The target is a DUF4369 domain-containing protein from a Bacteroidales bacterium, and the sequence used here may be just one domain of it. The site is a mostly helical surface that mixes hydrophobic and charged side chains.

Target sequence: MRNVLVVTFVFLSSTLLSQTVTTNDQSKQNDSRNRNRISILNGRSISFYLNHTQIDPRSKLFFKGELSVSNYAITYGVLDSVLTKNEETRPFYFFIFNQIVDLSDEEMRDFVSNRCLEFVEKYPCEYFATFNEQDIDINVVKWTTYIGQALKDKSHYADFRSVVDYKINGTCSGIQDLWKSFKAEVRMCLVQ

The starting design is a 64-residue minibinder: MRKELTLEEFLEVHAILEIGAAAGNTEPAKLISDEVKALYKKQKKEYKEKFKKLDEENGLEFTG

Folding the sequences together gives this model.
């Protein structure tokens, strides 16, 4: 029933598809305005990050809206930087990385998916703590879908779960239910 | 009228109802109709049973 309508009238008939297109346009405009108007990130002013000498100047241009995600050479540099061990700069790269996740196309998907997986494995407490923050908009379905995609290629769901369980055990409070629900959604992506 | 959610719709609803609630973000859930919630609940049970069967066939403990 729905499959015929989706195939035949993708541009005209589906309320979900129509809402998605309209909502995505407004959401992307709102995200651009939020990116340009954010004043505090992880308890520090945006000027702290924009003046930080160890942050890649190209990442700052991307934040300012002066570079596009389609500039792959610069975008891939940002994707690597999100995994930095530098706790002082990582929040800026994580903010930008979430913009890239939201805007990513099929060409970037493999790299973005691997970085989503690696970030949650490396910094799960930081990742889940941001779900309570209002200044970062996390596209949860893209994150879980991308992680599921990366794990399917590696066949490592059990290892992923064990790595994250170990790291959040005794070090993160108040996020255990969030992790439980998040990993369940990742697993649901793997049965496809 | 609807018989089931697509996987994409199911994942969106699961993210709102379970992940959002766990993060303390409950306002989006109020926008989901009772019909969609009922479909979600039914399909969640079906997925849970499928994973339980698959884990048992592979000798794994089902963890949800």
């Amino acid at each position: 029933m729905r499959n015929v309508l989706v195939v035949t009238f993708v541009f005209l008939s589906s309320t979900l598809l129509s809402q998605t297109v309209t909502t995505n346009d407004q959401s992307k405009q709102n995200d651009s305005r939020n990116r340009n108007r954010i004043s505090i990130l992880n308890g520090r002013s945006i000027s702290f990050y924009l003046n930080h000498t160890q942050i890649d100047p190209r990442s700052k241009l991307f934040f300012k809206g002066e570079l596009s995600v389609s500039n792959y050479a610069i975008t891939y540099g940002v994707l690597d930087s999100v995994l930095t061990k530098n706790e002082e700069t990582r929040p800026f790269y994580f903010f930008i990385f979430n913009q890239i996740v939201d805007l990513s196309d099929e060409e970037m998907r493999d790299f973005v998916s691997n970085r989503c997986l690696e970030f949650v494995e490396k910094y799960p407490c930081e990742y889940f703590a941001t779900f309570n923050e209002q200044d970062i908009d996390i596209n949860v379905v893209k994150w879980t879908t991308y992680i599921g995609q990366a794990l399917k290629d590696k066949s490592h769901y059990a290892d992923f779960r064990s790595v994250v369980d170990y790291k959040i055990n005794g070090t993160c409070s108040g996020i255990q239910d969030l992790w439980k629900s998040f990993k369940a959604e990742v697993r649901m992506c793997l049965v496809q | 009228m609807r018989k089931e959610l697509t996987l994409e719709e199911f994942l969106e609803v699961h993210a709102i109802l379970e992940i959002g609630a766990a993060a303390g973000n409950t306002e989006p859930a109020k926008l989901i109709s009772d019909e969609v919630k009922a479909l979600y609940k039914k399909q969640k049970k079906e997925y849970k049973e499928k994973f339980k069967k698959l884990d048992e066939e592979n000798g794994l403990e089902f963890t949800g």

The binder's first helix lies across target residues Phe131, Val140, Glu185 and Met188, while its third meets Arg187 and Val191. Nothing here is measured in a lab: every structure and outcome is computed. Each candidate adds mutations to the best design so far, called the template.

## Lys50Leu

Lys50, in the binder's third helix, only grazes the target's Val191. Is Lys50Leu predicted to gain or lose affinity?

It loses a great deal, and no reliable binding pose emerges. Leucine would seem a natural neighbor for valine, so the contacts leave this unexplained.

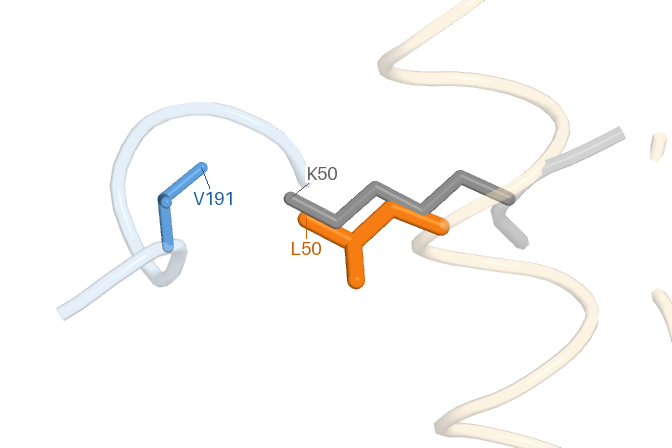
Lys50Leu beside target Val191, with the old side chain in gray, the new one in orange and target residues in blue. These views use one predicted model apiece and draw its polar contacts as dashes; the text counts only contacts that most of the models share.

## His14Arg

In the first helix, His14 rests against target Ser181, Glu185 and Met188, and hydrogen-bonds to Glu185. Is His14Arg likely to hurt the interaction?

Yes, the prediction is far worse, with no dependable pose. Arginine could pair with glutamate in principle, but its long chain may not fit where the compact ring does.

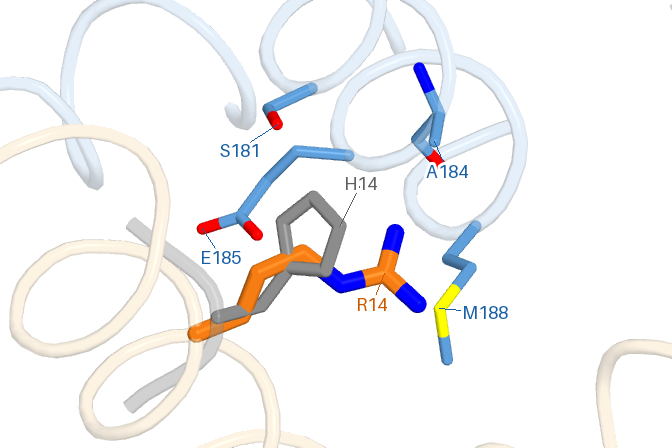
His14Arg with target Ser181, Ala184, Glu185 and Met188.

## Leu11His

One turn earlier, binder Leu11 sits against target Glu185 and Cys189. Should we expect Leu11His to bind better or worse than the template?

Far worse, and the model cannot place it with confidence. A polar ring is probably a poor substitute for leucine's hydrophobic packing.

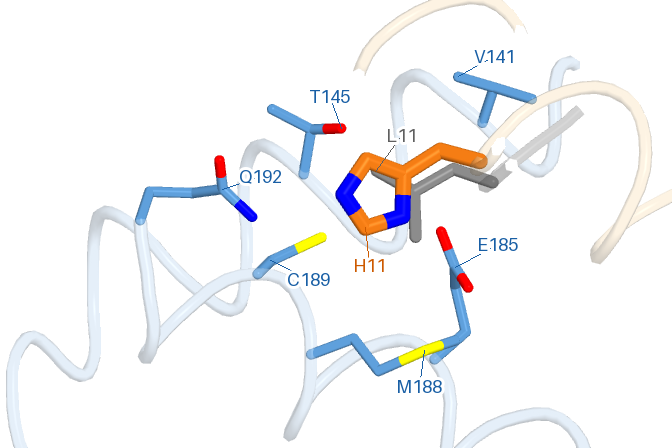
Leu11His among target residues including Val141, Glu185, Met188 and Cys189.

## Lys50Arg + Gly64Arg

Binder Lys50 brushes target Val191, and Gly64, at the end of the binder's tail, brushes target Ala184. Does Lys50Arg + Gly64Arg raise or lower predicted affinity?

It lowers it sharply, leaving no convincing pose. Extra positive charge on the tail might clash with the target's nearby basic residues, but either mutation could be responsible.

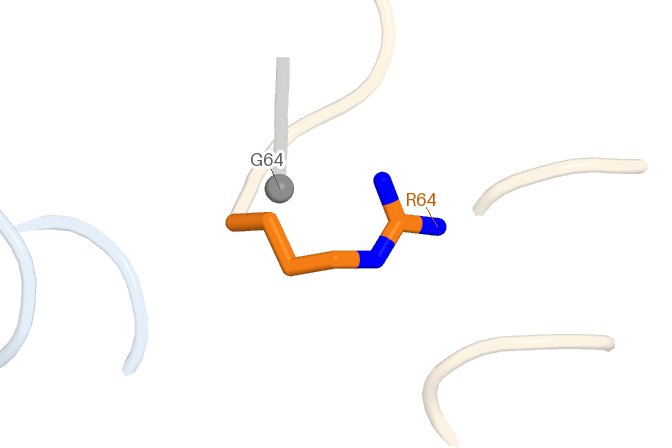
Gly64Arg, with no target residue close enough to draw.

## Phe62Arg

Phe62, also in the tail, makes only glancing contact with target Arg187. Would Phe62Arg be expected to harm binding?

Yes, badly: the modelled complex no longer has a trustworthy arrangement. Repulsion between the two arginines is a plausible cause.

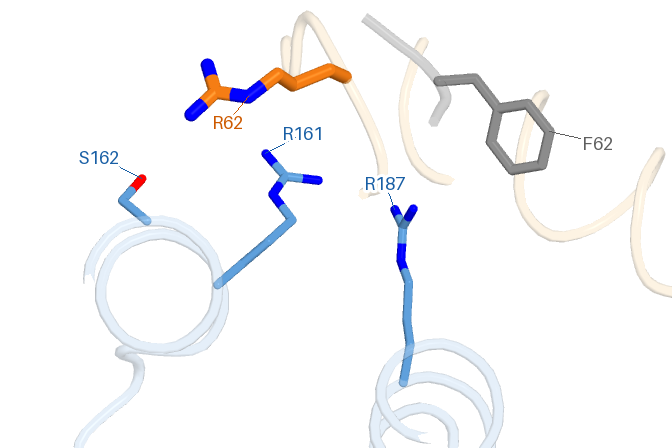
Phe62Arg overlaid on the template's pose, with target Arg161, Ser162 and Arg187.

## Phe10Tyr + Glu18Lys

On the first helix, Phe10 leans on target Met188, while Glu18 hardly reaches target Ser181. Is Phe10Tyr + Glu18Lys a better or worse prospect than the template?

Its predicted binding is far worse, without a reliable pose. The candidate both adds a hydroxyl near a hydrophobic contact and reverses a charge, and the effects cannot be separated.

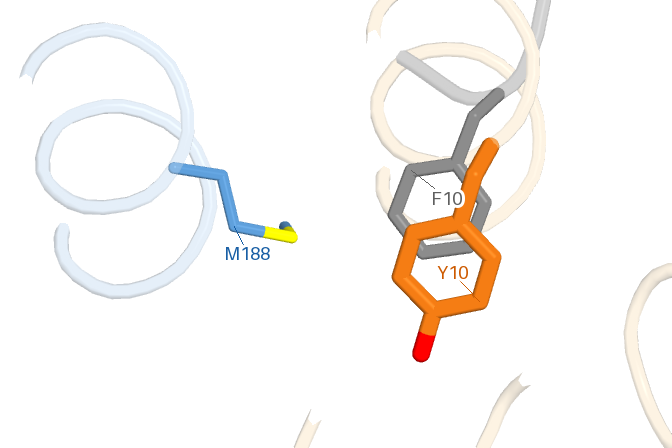
Phe10Tyr overlaid on the template's pose, beside target Met188.

## Phe10Ile + Glu18Lys

Phe10Ile + Glu18Lys puts a branched aliphatic side chain in place of the ring on target Met188, with the same charge reversal near target Ser181. Does modelled affinity rise or fall?

It falls steeply, again with no settled pose. The shared Glu18Lys is a suspect, but both replacements for Phe10 could also be harmful.

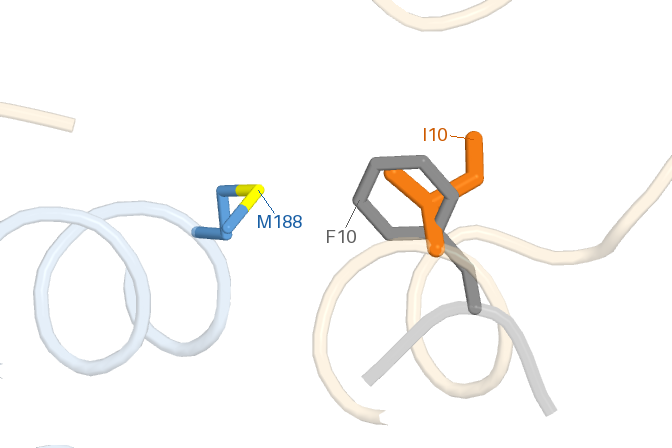
Phe10Ile overlaid on the template's pose, beside target Met188.

## Ala15Gly

Ala15, in the first helix, makes a backbone hydrogen bond to target Glu185. Is Ala15Gly likely to weaken the interaction?

Yes, the predicted loss is large, and the binder's placement becomes uncertain. Glycine keeps the backbone atoms, so the likelier problems are a floppier helix and no side chain to pack with.

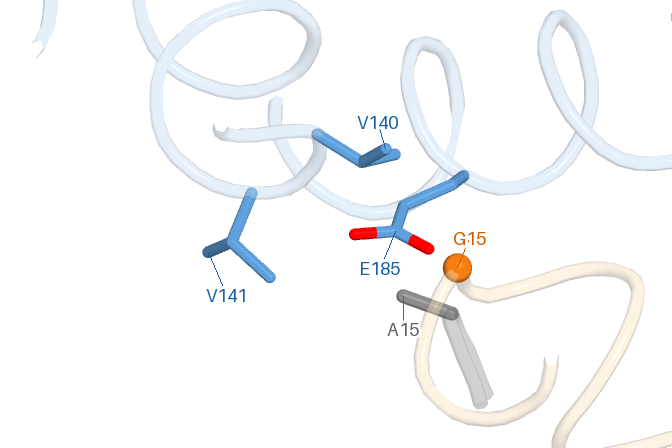
Ala15Gly overlaid on the template's pose, with target Val140, Val141 and Glu185.

## Ala15Tyr

Ala15Tyr puts a large aromatic ring on that same residue, whose contact is the backbone bond to target Glu185. Is binding predicted to be better or worse?

Better, and this candidate becomes the template. Tyr15 packs against target Val140 in place of that bond, and the pose shifts. Binder Leu11 gains contact with target Val141, and binder Ile16 with target Val7. Binder His14 trades its hydrogen bond to Glu185 for one to the target's Ser181 backbone. The ring probably covers hydrophobic surface that alanine and glycine cannot reach.

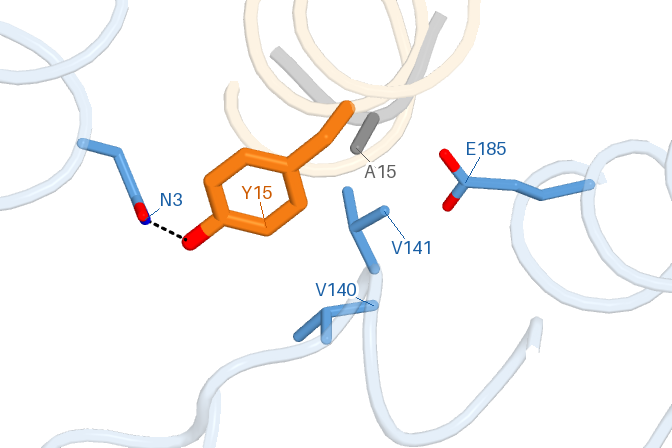
Ala15Tyr with target Asn3, Val140, Val141 and Glu185.

## Leu11Ile + Phe51Met

Binder Leu11 now touches target Val141, Glu185, Met188 and Cys189. Phe51, in the third helix, covers target Ala184, Arg187, Met188 and Val191. Does Leu11Ile + Phe51Met gain or lose affinity in the model?

It loses heavily, and no credible pose is found. Both positions stay hydrophobic, which suggests that shape matters at one or both.

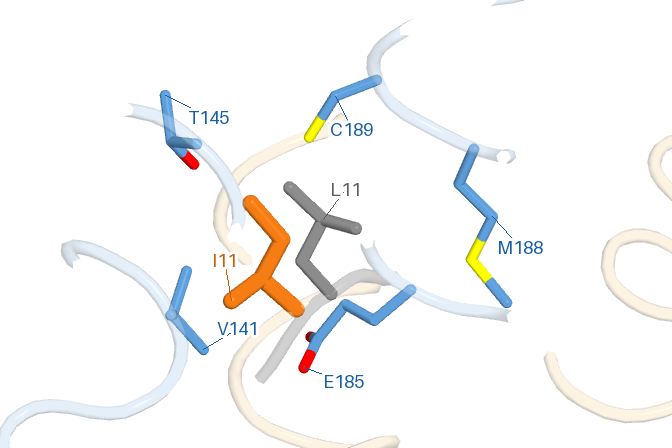
Leu11Ile overlaid on the template's pose, with target residues including Val141, Glu185, Met188 and Cys189.

## Leu54Phe

Leu54, in the third helix, nestles among target Tyr157, Arg187, Leu190 and Val191. Should we expect Leu54Phe to hurt?

Yes, predicted binding drops. Phe54 touches the same four residues, but neighboring Asp55 loses its hydrogen bond to target Tyr157 and its salt bridge to target Arg161. New packing by binder His14 and Tyr47 does not compensate. The larger ring may push those polar partners apart.

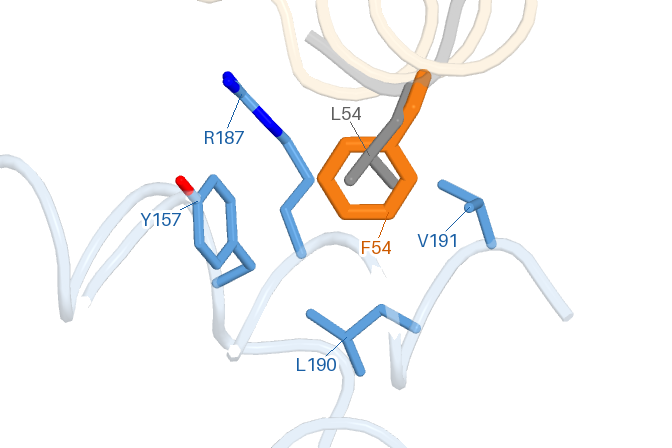
Leu54Phe with target Tyr157, Arg187, Leu190 and Val191.

## Phe51Ile

Phe51Ile shrinks the binder side chain that spans target Ala184, Arg187, Met188 and Val191. Does it come out ahead of the template or behind?

Behind, with weaker predicted binding. Ile51 keeps only Arg187 and Val191, and the pose shifts. Some contacts form elsewhere, but binder Leu11 leaves target Met188, and binder Leu54 leaves target Tyr157 and Arg187. In this setting, isoleucine seems unable to maintain the packing around Met188.

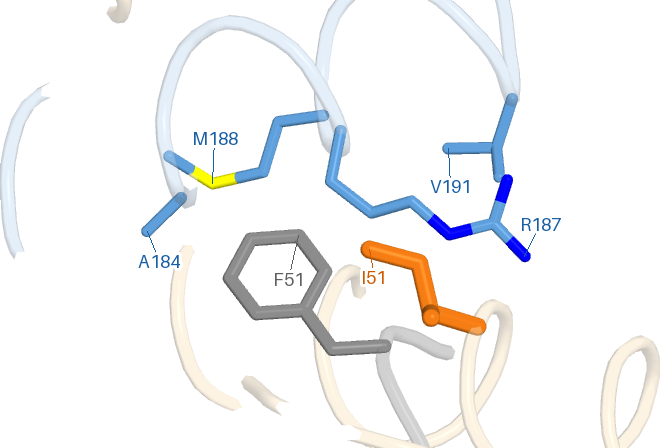
Phe51Ile with target Ala184, Arg187, Met188 and Val191.

## Leu7Tyr

Near the start of the first helix, Leu7 rests on the target's last residue, Gln192. Is Leu7Tyr predicted to gain or lose affinity?

It loses a lot, and its pose is unreliable. The ring may be hard to accommodate in this template, though the contacts offer no clear reason.

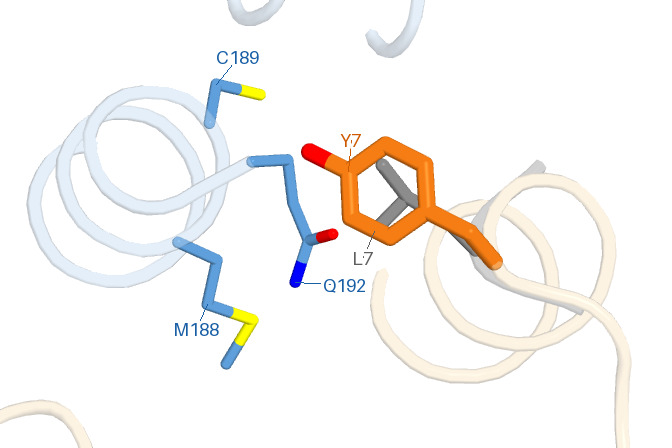
Leu7Tyr with target Met188, Cys189 and Gln192.

## Thr63Asp

Thr63, in the binder's tail, only just meets target Arg161. Is Thr63Asp likely to damage the interaction?

No, it is predicted to help greatly, and it joins Ala15Tyr in the template. Asp63 forms salt bridges with target Arg161, Lys183 and Arg187. Pairing with this basic cluster apparently outweighs both the nearby negative charge of target Asp165 and the lost contact between binder Ile16 and target Val7.

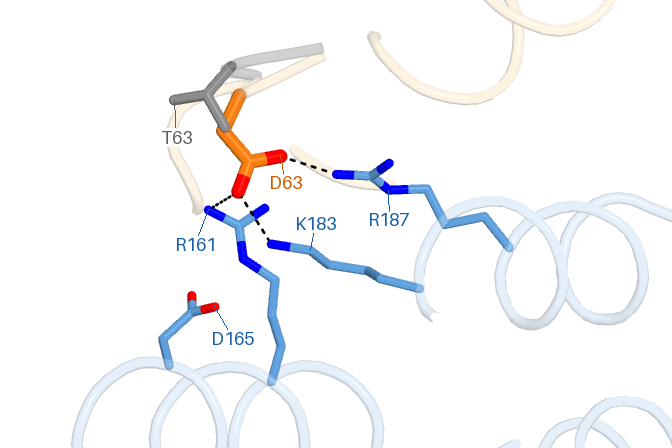
Thr63Asp with target Arg161, Asp165, Lys183 and Arg187.

## Leu54Phe with Asp63 in place

Binder Leu54 still lies among target Tyr157, Arg187, Leu190 and Val191. On the new template, is Leu54Phe expected to bind better or worse?

Worse again. The ring keeps those four neighbors, but the pose shifts. Although binder Asp63 adds packing against target Arg161, binder Asp55 and Asn58 both lose contact with target Tyr157. The repeated loss of the Asp55 hydrogen bond suggests that phenylalanine crowds this corner.

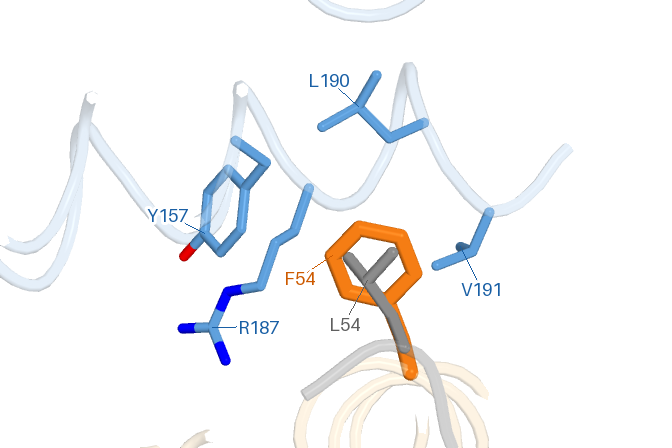
Leu54Phe with target Tyr157, Arg187, Leu190 and Val191.

## Ala23Met

At the far end of the first helix, Ala23 sits against target Phe131. Does Ala23Met add to predicted affinity or take from it?

It takes away a great deal. Met23 reaches target Leu178 as well as Phe131, but the pose moves. Binder Ile19 loses target Val140 and Phe182, and binder Leu11 loses target Met188. The longer side chain probably props the helix away from more valuable contacts.

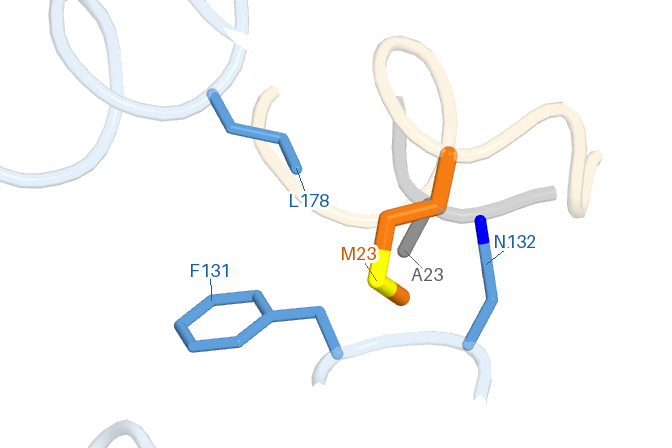
Ala23Met with target Phe131, Asn132 and Leu178.

## Ala23Asp

Ala23Asp replaces the same methyl group on target Phe131 with a short acidic side chain. Is that likely to hurt?

Yes, severely, with no confidently predicted complex. Aspartate brings both bulk and charge to a hydrophobic spot. Together with the methionine result, this suggests the position needs to stay small.

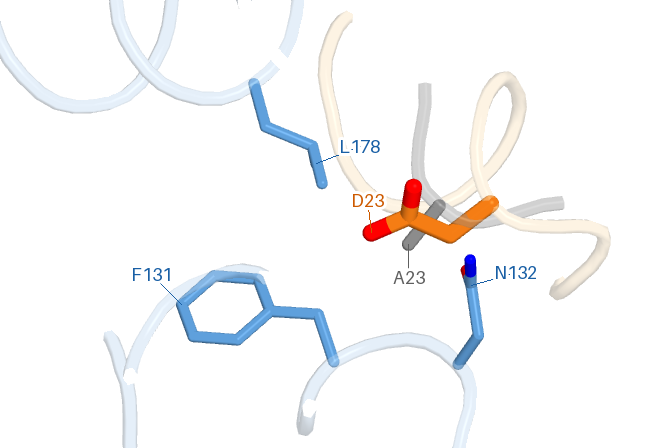
Ala23Asp overlaid on the template's pose, with target Phe131, Asn132 and Leu178.

## Leu7Tyr + Phe51Ile

Leu7Tyr + Phe51Ile changes the binder residue on target Gln192 along with the one covering target Ala184, Arg187, Met188 and Val191. Is the pair predicted to bind better or worse than the template?

Better, and both mutations are kept. Tyr7 touches target Cys189 and Gln192, while Ile51 holds Arg187, Val191 and, this time, Met188. Binder Ala23 gains target Leu178 and the Asp63 backbone hydrogen-bonds to target Lys180, though binder Asn58 loses target Tyr157.

Each mutation was unfavorable alone, before Asp63 arrived. They may complement each other, or the tail's salt bridges may steady the pose enough to accommodate them. These candidates cannot tell us which.

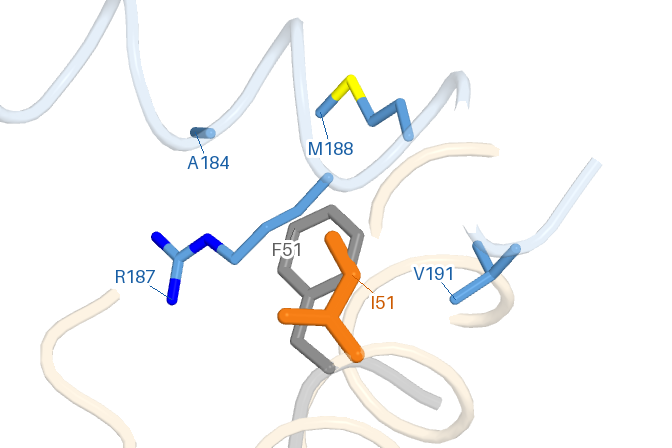
Phe51Ile with target Ala184, Arg187, Met188 and Val191.

## What this target wants

The best design overall carries Leu7Tyr + Ala15Tyr + Phe51Ile + Thr63Asp. It has a confidently modelled interface and is predicted to bind far better than the start.

Final sequence: MRKELTYEEFLEVHYILEIGAAAGNTEPAKLISDEVKALYKKQKKEYKEKIKKLDEENGLEFDG

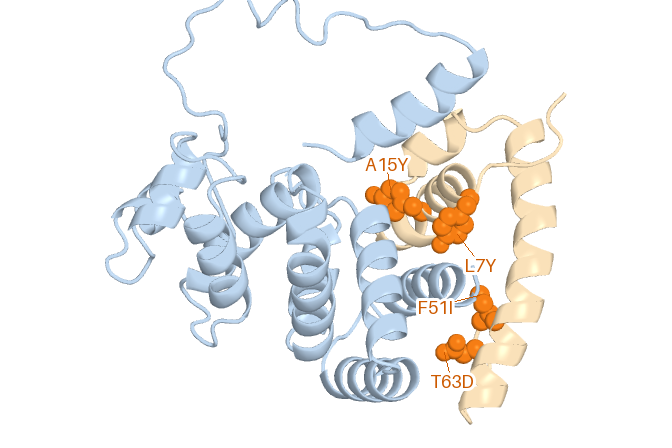
The final complex, with the target in pale blue, the binder in pale orange and side chains that differ from the start as orange spheres.

Along the binder's first helix, the predictions favor closely fitted, mostly hydrophobic side chains. Phe10 and Leu11 meet target Met188, compact His14 hydrogen-bonds to target Glu185, and Ile19 packs among target Phe131, Val140 and Phe182. Position 15 benefits from tyrosine reaching target Val140 and Val141, while position 23 does best as alanine against target Phe131.

On the third helix and tail, they favor aliphatic packing beside acidic groups. Binder Ile51 and Leu54 sit against target Arg187 and Val191. Binder Asp55 and Asp63 pair with target Arg161 and Arg187, and Asp63, the source of the clearest predicted gain, also reaches Lys183. Tyr7 and Ile51 are supported only as a pair, with Asp63 present.

The predictions argue against arginine at binder positions 14 and 62, histidine at 11, glycine at 15, leucine at 50, and extra bulk at 23 or 54. A larger side chain appears to pay off here only when the surrounding contacts can accommodate it.